Design review of a minibinder against a DUF4326 domain-containing protein

The starting design was a 73-residue minibinder that laid two helices across a group of loops on its target, a DUF4326 domain-containing protein from Actinomycetes.

Target sequence: MPERIQRKRTAGWRKPEGAIYVGRPTKWGSPFVVGALADRRYMGLVEQIVIEDRAHSVRLYRDWLANPATCFMTGFYAIHPRLLDLSELAGHDLACWCPLDQPCHADVLLEIANA

Starting design: NAMKRLVLRKLKRLLKSYDKASEELIEELRENRPDDVSEDELEEYDDFVEFLEDELFMIRNIMVNIIVSVENQ

Predicted complex (target, then binder):
Amino acid sequence: MPERIQRKRTAGWRKPEGAIYVGRPTKWGSPFVVGALADRRYMGLVEQIVIEDRAHSVRLYRDWLANPATCFMTGFYAIHPRLLDLSELAGHDLACWCPLDQPCHADVLLEIANA
Amino acid sequence: NAMKRLVLRKLKRLLKSYDKASEELIEELRENRPDDVSEDELEEYDDFVEFLEDELFMIRNIMVNIIVSVENQ
């Protein structure tokens, strides 16, 4: 089963062969920064919300991948994800900086890519 | 329209080249993290690399928005 891996800054740490780094600046990075504003389109309305915490950021990332018009960072189009081919991630462990005991956008990528 | 298709092809090629270059730069910086400096200097180094990651990602998103705008023309 492909898993999420925490990338470390410690000396000697190396990303395992075959794992894919999914943080910024890669195309897999989440645009939903904790503390920033996001625009959310719902029922024909656009409302501006503050991204409150990591779990909130991850929920926005999931919604964005599923329905690109439903949410986006202020100043970005919601159709950004349609240039992504998540099949590229299938079968690969995914690396990011997030602690393994905290929500991470890589969890969403793992779920969708390996469904 | 042939002009639109040509522009899209070139913009997507540019984005692909940009992604390769930006990811290689960040990987090089992470691989060459200093190991014989103070913790304060390491924090400054890590903060600088994170700053670059964020700015390179922002530039990438602008390039994607341009591509999408052209597609919708």

All structures and binding effects described here were computed, and none was measured.

At the centre, the binder's second helix set Phe57 against the target loop running from Arg24 to Pro31, then continued past target Phe76, Tyr77, Arg82 and Leu83. The first helix touched target Pro25, Thr26 and Trp97. The binder's Glu27, Asp46, Asp54 and Glu71 formed salt bridges with target Arg7, Arg9, Arg24 and Arg82, respectively. Below, residues belong to the binder unless marked as the target's.

1. The first candidate changed Phe57 to Leu, replacing the ring that lay against target Arg24, Pro25, Gly29, Ser30 and Pro31. As I read the prediction, this was a large loss for binding. The variant could not be placed reliably on the target. Leucine is also hydrophobic, so the loop probably needed the breadth and flatness of the ring as well.

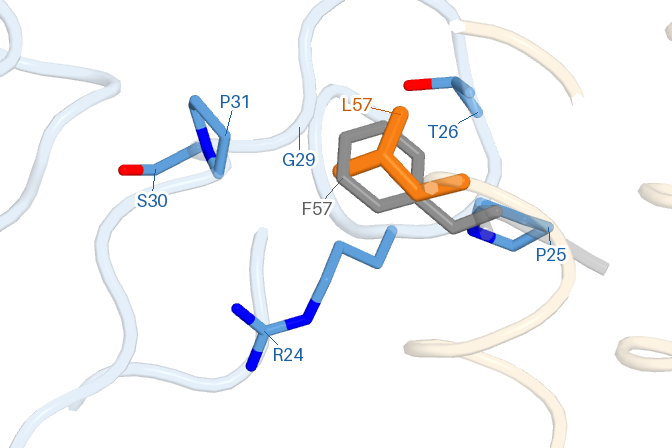
Phe57 to Leu, with the old side chain gray, the new one orange, and target Arg24, Pro25, Thr26, Gly29, Ser30 and Pro31 blue. These views use one predicted model apiece and draw its polar contacts as dashes; some don't hold up in repeat predictions, and the text doesn't count them.

2. Arg60 to Met removed a charge from the second helix, where the arginine rested against target Lys27. Predicted affinity fell sharply relative to the starting design. No dependable pose emerged to explain why, though a long nonpolar chain was apparently no substitute for arginine.

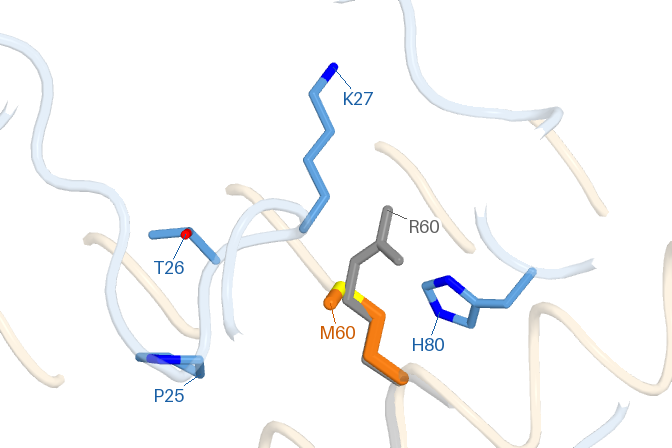
Arg60 to Met, overlaid on the earlier pose, near target Pro25, Thr26, Lys27 and His80.

3. This candidate combined Arg33 to Glu, in the binder's connecting loop beside target Arg9, with Phe57 to Ala at the central target loop. The computed affinity showed a steep decline from the best design so far, and the binding position was uncertain. Losing the ring was a plausible cause, but the effects of the two edits could not be separated.

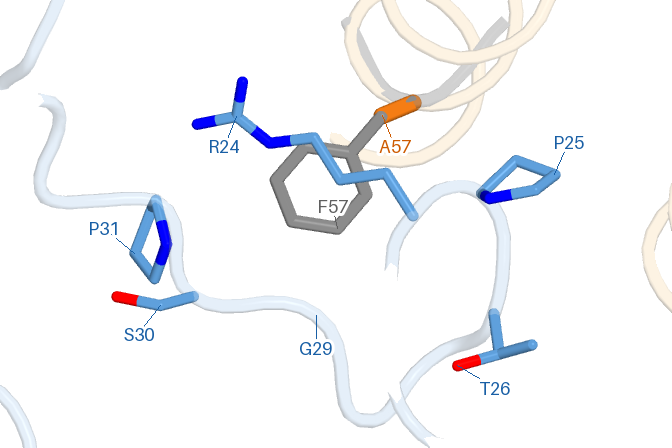
Phe57 to Ala beside target Arg24, Pro25, Gly29 and Pro31.

4. Phe57 to Thr put a short, branched, polar residue where the ring had covered the target loop around Gly29. Binding was predicted to be much weaker than that of the best design so far. There was no convincing pose, and threonine was probably too small to span the same surface.

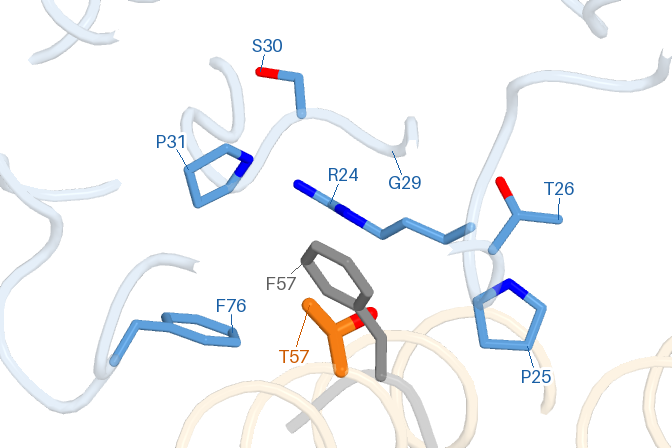
Phe57 to Thr with target Arg24, Pro25, Gly29, Pro31 and Phe76.

5. Glu53 to Ala trimmed a second-helix side chain that pressed on target Arg24 and Pro25. With this edit, the design was predicted to rank far above the best design so far, and Ala53 was carried forward. The alanine only grazed those residues, and Leu56 left target Pro25. Meanwhile Arg30 exchanged the neighbouring positive charge of target Arg9 for that of target Arg7 and gained packing and a hydrogen bond with target Tyr21. The glutamate had formed no salt bridge, so removing it may have relieved crowding and the cost of burying a charge.

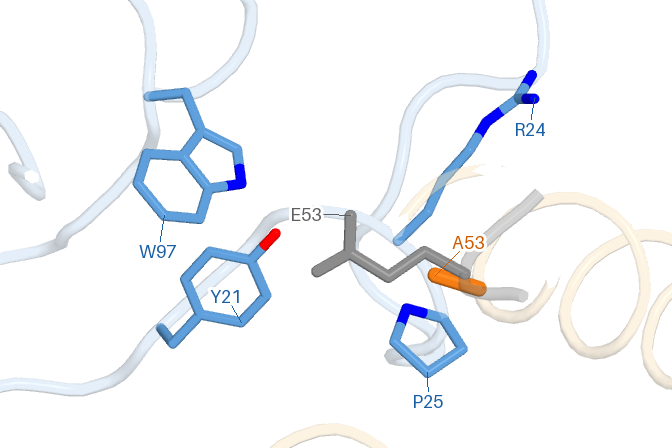
Glu53 to Ala among target Tyr21, Arg24, Pro25 and Trp97.

6. Arg30 to Asp reversed a charge on the first helix. The arginine had touched target Arg7, Tyr21 and Trp97, with hydrogen bonds to that tyrosine and the backbone of target Arg24. I took the modelled result as a loss for binding. Asp30 formed a salt bridge with target Arg7, and Leu56 returned to target Pro25, but the bridges from Glu27 to target Arg7 and Glu50 to target Arg9 disappeared. The new pairing seemed merely to displace an existing one while giving up the aromatic contacts.

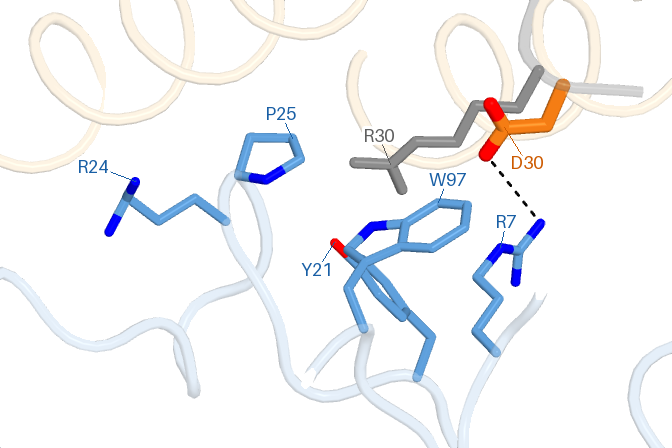
Arg30 to Asp with target Arg7, Tyr21, Arg24 and Trp97.

7. Lys12 to Tyr, at a first-helix position that brushed target Leu83, came with Arg60 to Asp, at the contact with target Lys27. For this variant, computed affinity dropped far below that of the best design so far. Neither new residue held a lasting contact. An acid near a lysine might look attractive, but aspartate may have lacked the reach, and the tyrosine could also have contributed to the drop.

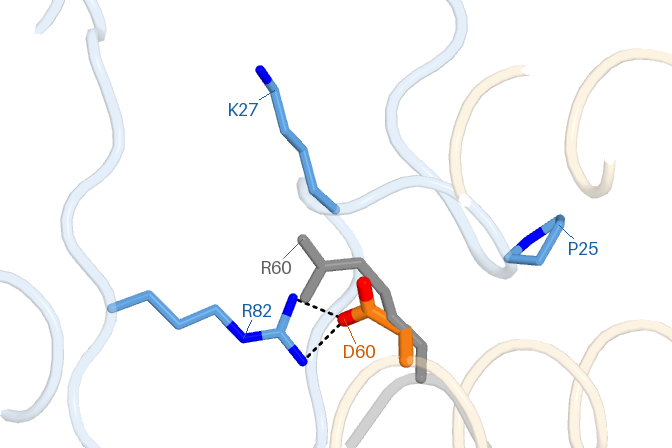
Arg60 to Asp shown with target Pro25, Lys27 and Arg82.

8. Phe57 to Gln offered an amide to the central target loop in place of the ring's broad contact. The affinity prediction was a large decline from the best design so far. Glutamine touched target Arg24 and Gly29 and hydrogen-bonded to that arginine and the backbone of target Thr26 and Gly29, while Arg30 lost its packing against target Arg7. Such bonds largely replace ones made with water, which may be why they did not repay the lost nonpolar contact.

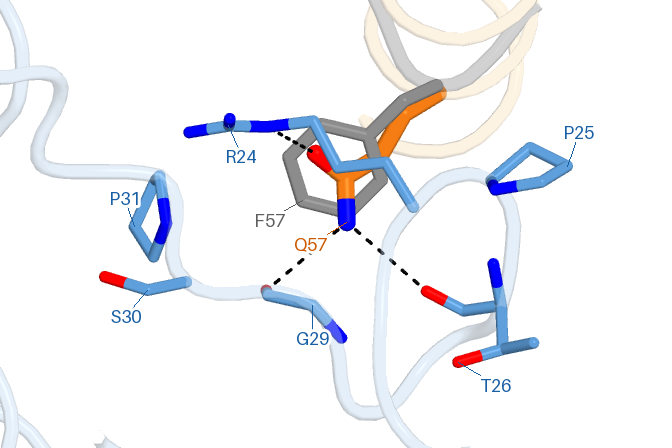
Phe57 to Gln beside target Arg24, Pro25, Thr26 and Gly29.

9. Asn72 to Asp added a charge at the end of the second helix, where the asparagine had only just reached target Arg82. Modelled binding was stronger than that of the best design so far, and the edit was kept alongside Ala53. Asp72 formed a salt bridge with target Arg82, and Ala53 settled against target Pro25. The gain probably came from supplying a complementary charge with almost no change in shape.

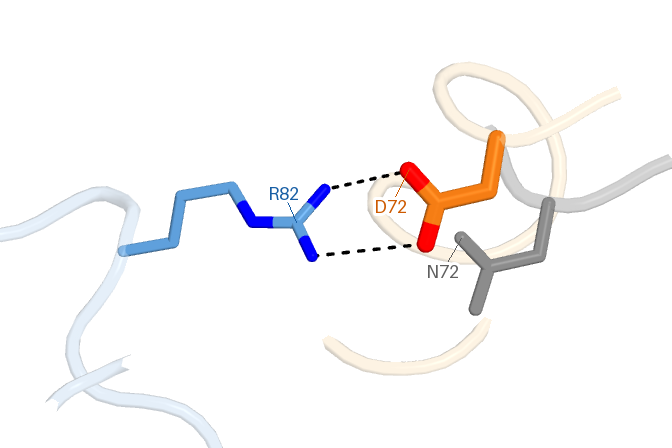
Asn72 to Asp next to target Arg82.

10. Arg30 to Trp placed a large ring system where the arginine met target Arg7, Tyr21, Arg24 and Trp97. In the prediction, this candidate ranked alongside the best design so far, and Arg30 was retained. Trp30 lay against target Arg9 and Trp97, while packing was lost between Asp46 and target Arg9 and between Ala53 and target Pro25. The aromatic surface may have offset the missing hydrogen bonds, something the short aspartate could not do.

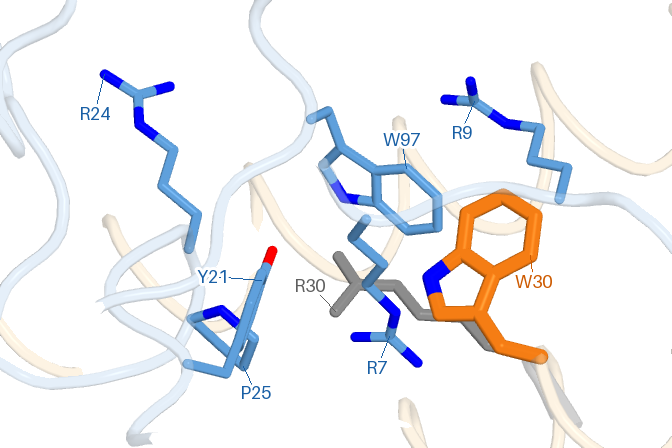
Arg30 to Trp among target Arg7, Arg9, Tyr21 and Trp97.

11. Asp19 to Glu lengthened a first-helix acid that skimmed target Lys27, and Asn65 to Asp charged a second-helix residue that touched target Ala78 and hydrogen-bonded to its backbone. The way I saw it, the pair was a predicted gain for binding, and both edits were carried forward. Glu19 remained marginal. Asp65 kept the old contacts, added packing with target Tyr77 and His80, and hydrogen-bonded to the histidine. Val64 also reached target His80, while Arg30 lost packing with target Arg7. These contacts pointed toward Asp65, but neither edit was tested alone.

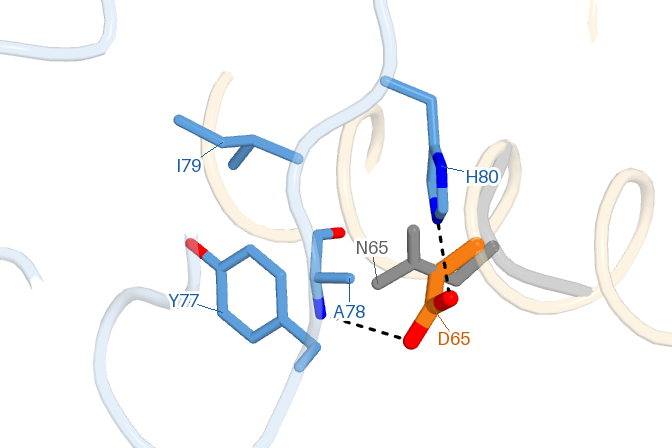
Asn65 to Asp beside target Tyr77, Ala78, Ile79 and His80.

12. Phe57 to Ser removed a ring that by now touched target Thr26 as well as its original partners. Expected affinity fell relative to the best design so far. Serine reached only target Arg24, and both Met58 and Asn61 came away from target Tyr77. This suggested that the ring also helped seat the neighbouring stretch of helix.

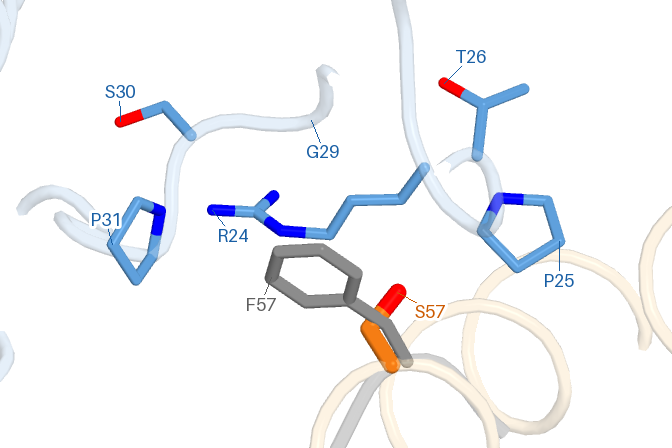
Phe57 to Ser with target Arg24, Pro25, Thr26, Gly29, Ser30 and Pro31.

13. Ser22 to Arg enlarged a first-helix residue in faint contact with target Pro25. Computed affinity registered a severe decline from the best design so far. With no trustworthy pose, the cause remained open. The arginine may have crowded the loop or been repelled by target Arg24 and Lys27.

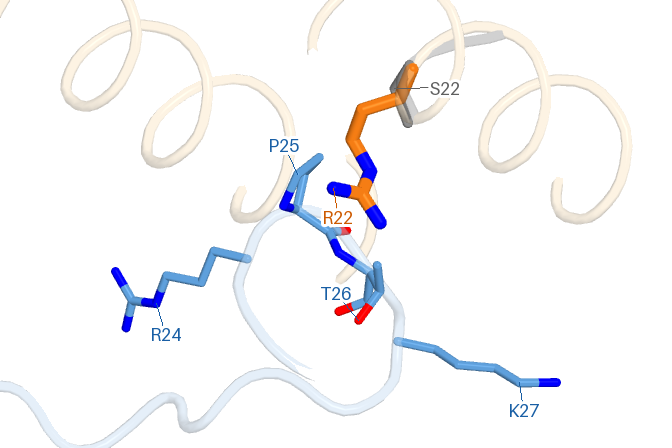
Ser22 to Arg, overlaid on the earlier pose, near target Arg24, Pro25, Thr26 and Lys27.

14. Arg33 to Val shortened the loop residue that lay against target Arg9 despite their like charges. This candidate's predicted binding was weaker than that of the best design so far. Valine made no persistent contact, and Met58 lost touch with target Tyr77. Arginines can stack against one another, and here the packing seemed to be worth more than relief from repulsion.

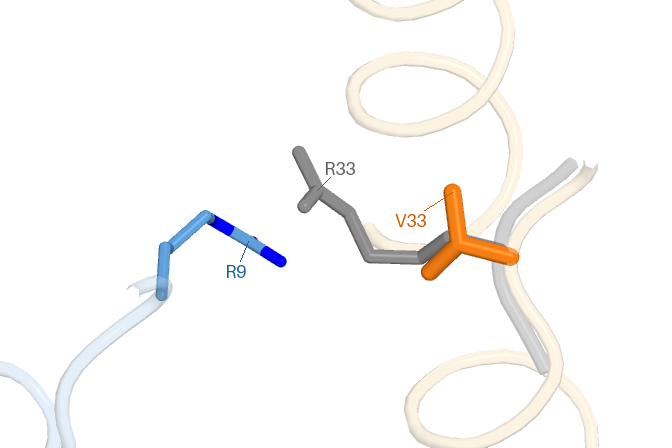
Arg33 to Val near target Arg9.

15. Glu50 to Trp replaced a second-helix acid that formed a salt bridge with target Arg9. With this edit, the design was expected to rank below the best design so far as a binder. Trp50 met target Trp97 and Glu19 closed on target Lys27, but Arg30 lost its packing with target Tyr21 and its bond to the backbone of target Arg24. The new contacts probably could not make up for the missing bridge and the disturbance to Arg30.

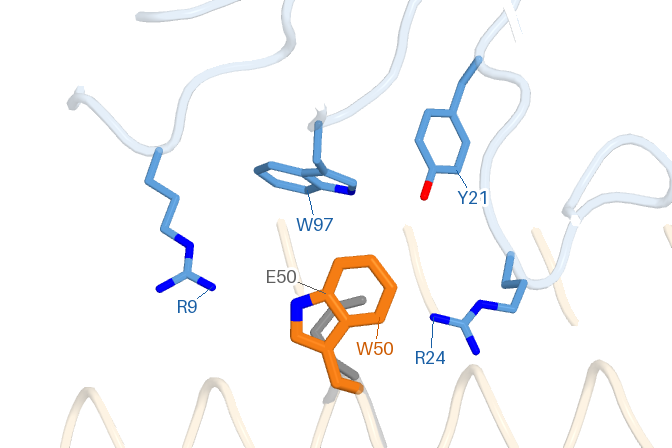
Glu50 to Trp among target Arg9, Tyr21, Arg24 and Trp97.

16. Ala53 to Leu added hydrophobic bulk where the alanine sat against target Pro25. To my eye, the prediction amounted to a heavy loss for binding. Leucine touched target Arg24 and Pro25, and Glu50 gained a salt bridge with that arginine, but Arg30 and Asp46 lost packing with target Tyr21 and Arg9, respectively. Since both glutamate and leucine fared poorly, size looked more important here than charge.

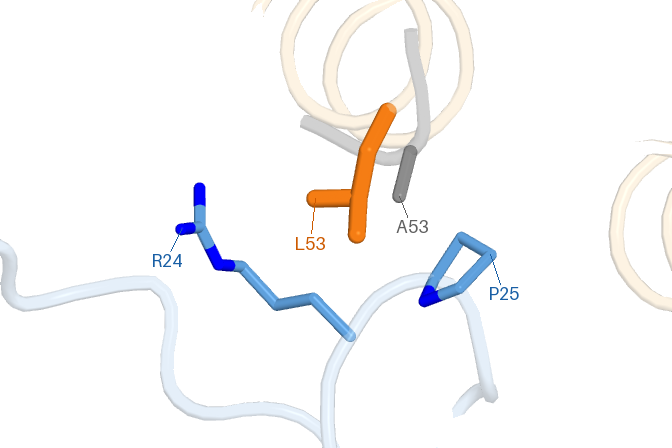
Ala53 to Leu beside target Arg24 and Pro25.

17. Ala53 to Phe brought an aromatic ring to the same contact with target Pro25. Modelled affinity fell steeply against the best design so far, and no reliable placement was found. This fitted the inference that the helix passed too close to the target loop to accommodate a large side chain.

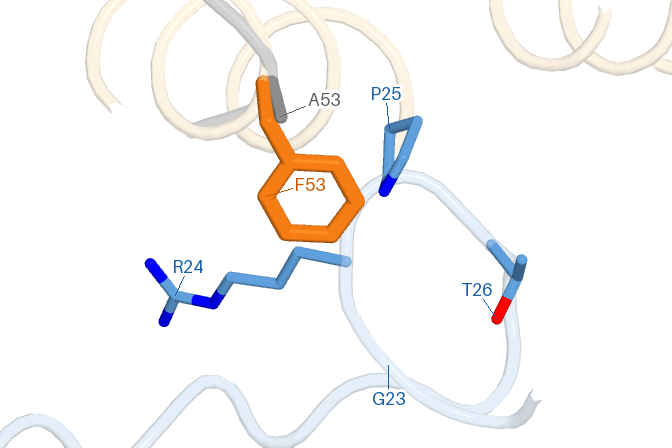
Ala53 to Phe, overlaid on the earlier pose, with target Gly23, Arg24, Pro25 and Thr26.

18. Met58 to Val put a shorter, branched residue at a second-helix contact with target Tyr77. The predicted affinity showed no real departure from the best design so far, and Met58 stayed. Valine still touched the tyrosine, suggesting that a modest hydrophobic contact was enough.

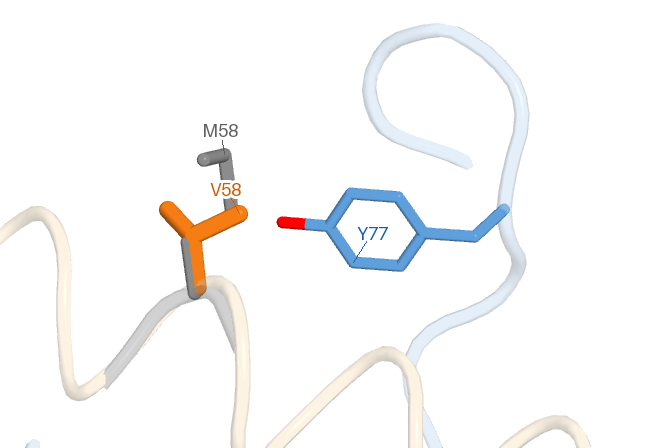
Met58 to Val next to target Tyr77.

The best design overall was candidate 11, which carried Asp19 to Glu, Glu53 to Ala, Asn65 to Asp and Asn72 to Asp. It was predicted to bind far better than the starting design, and its interface was modelled with confidence.

Final design: NAMKRLVLRKLKRLLKSYEKASEELIEELRENRPDDVSEDELEEYDDFVEFLADELFMIRNIMVDIIVSVEDQ

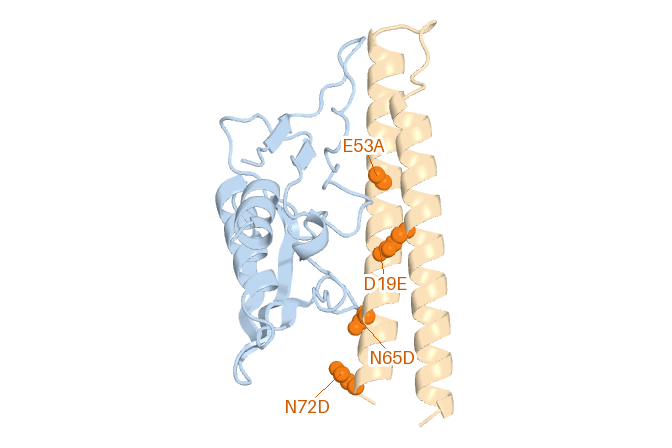
The final complex, with the target pale blue, the binder pale orange and the side chains that differ from the start as orange spheres.

The predictions favored a close fit around target Arg24 to Pro31, with phenylalanine at binder position 57 and a small residue, alanine, at 53. They favored arginine at 33 and 60, even beside positive target residues, and a side chain at 30 large enough to reach target Trp97, either arginine or tryptophan. Position 58 accepted methionine or valine against target Tyr77.

Around that centre, the preferred design met the target's arginines with acids: Glu27 and Glu31 for target Arg7, Asp46 and Glu50 for target Arg9, Asp54 for target Arg24, and Glu71 and Asp72 for target Arg82. Of these, only positions 50 and 72 were tested, while Asp65, at target His80, was favored jointly with Glu19. The predictions argued against smaller or polar replacements at 57, bulk at 53, arginine at 22, aspartate at 30, and trading the salt bridge at 50 for an aromatic contact.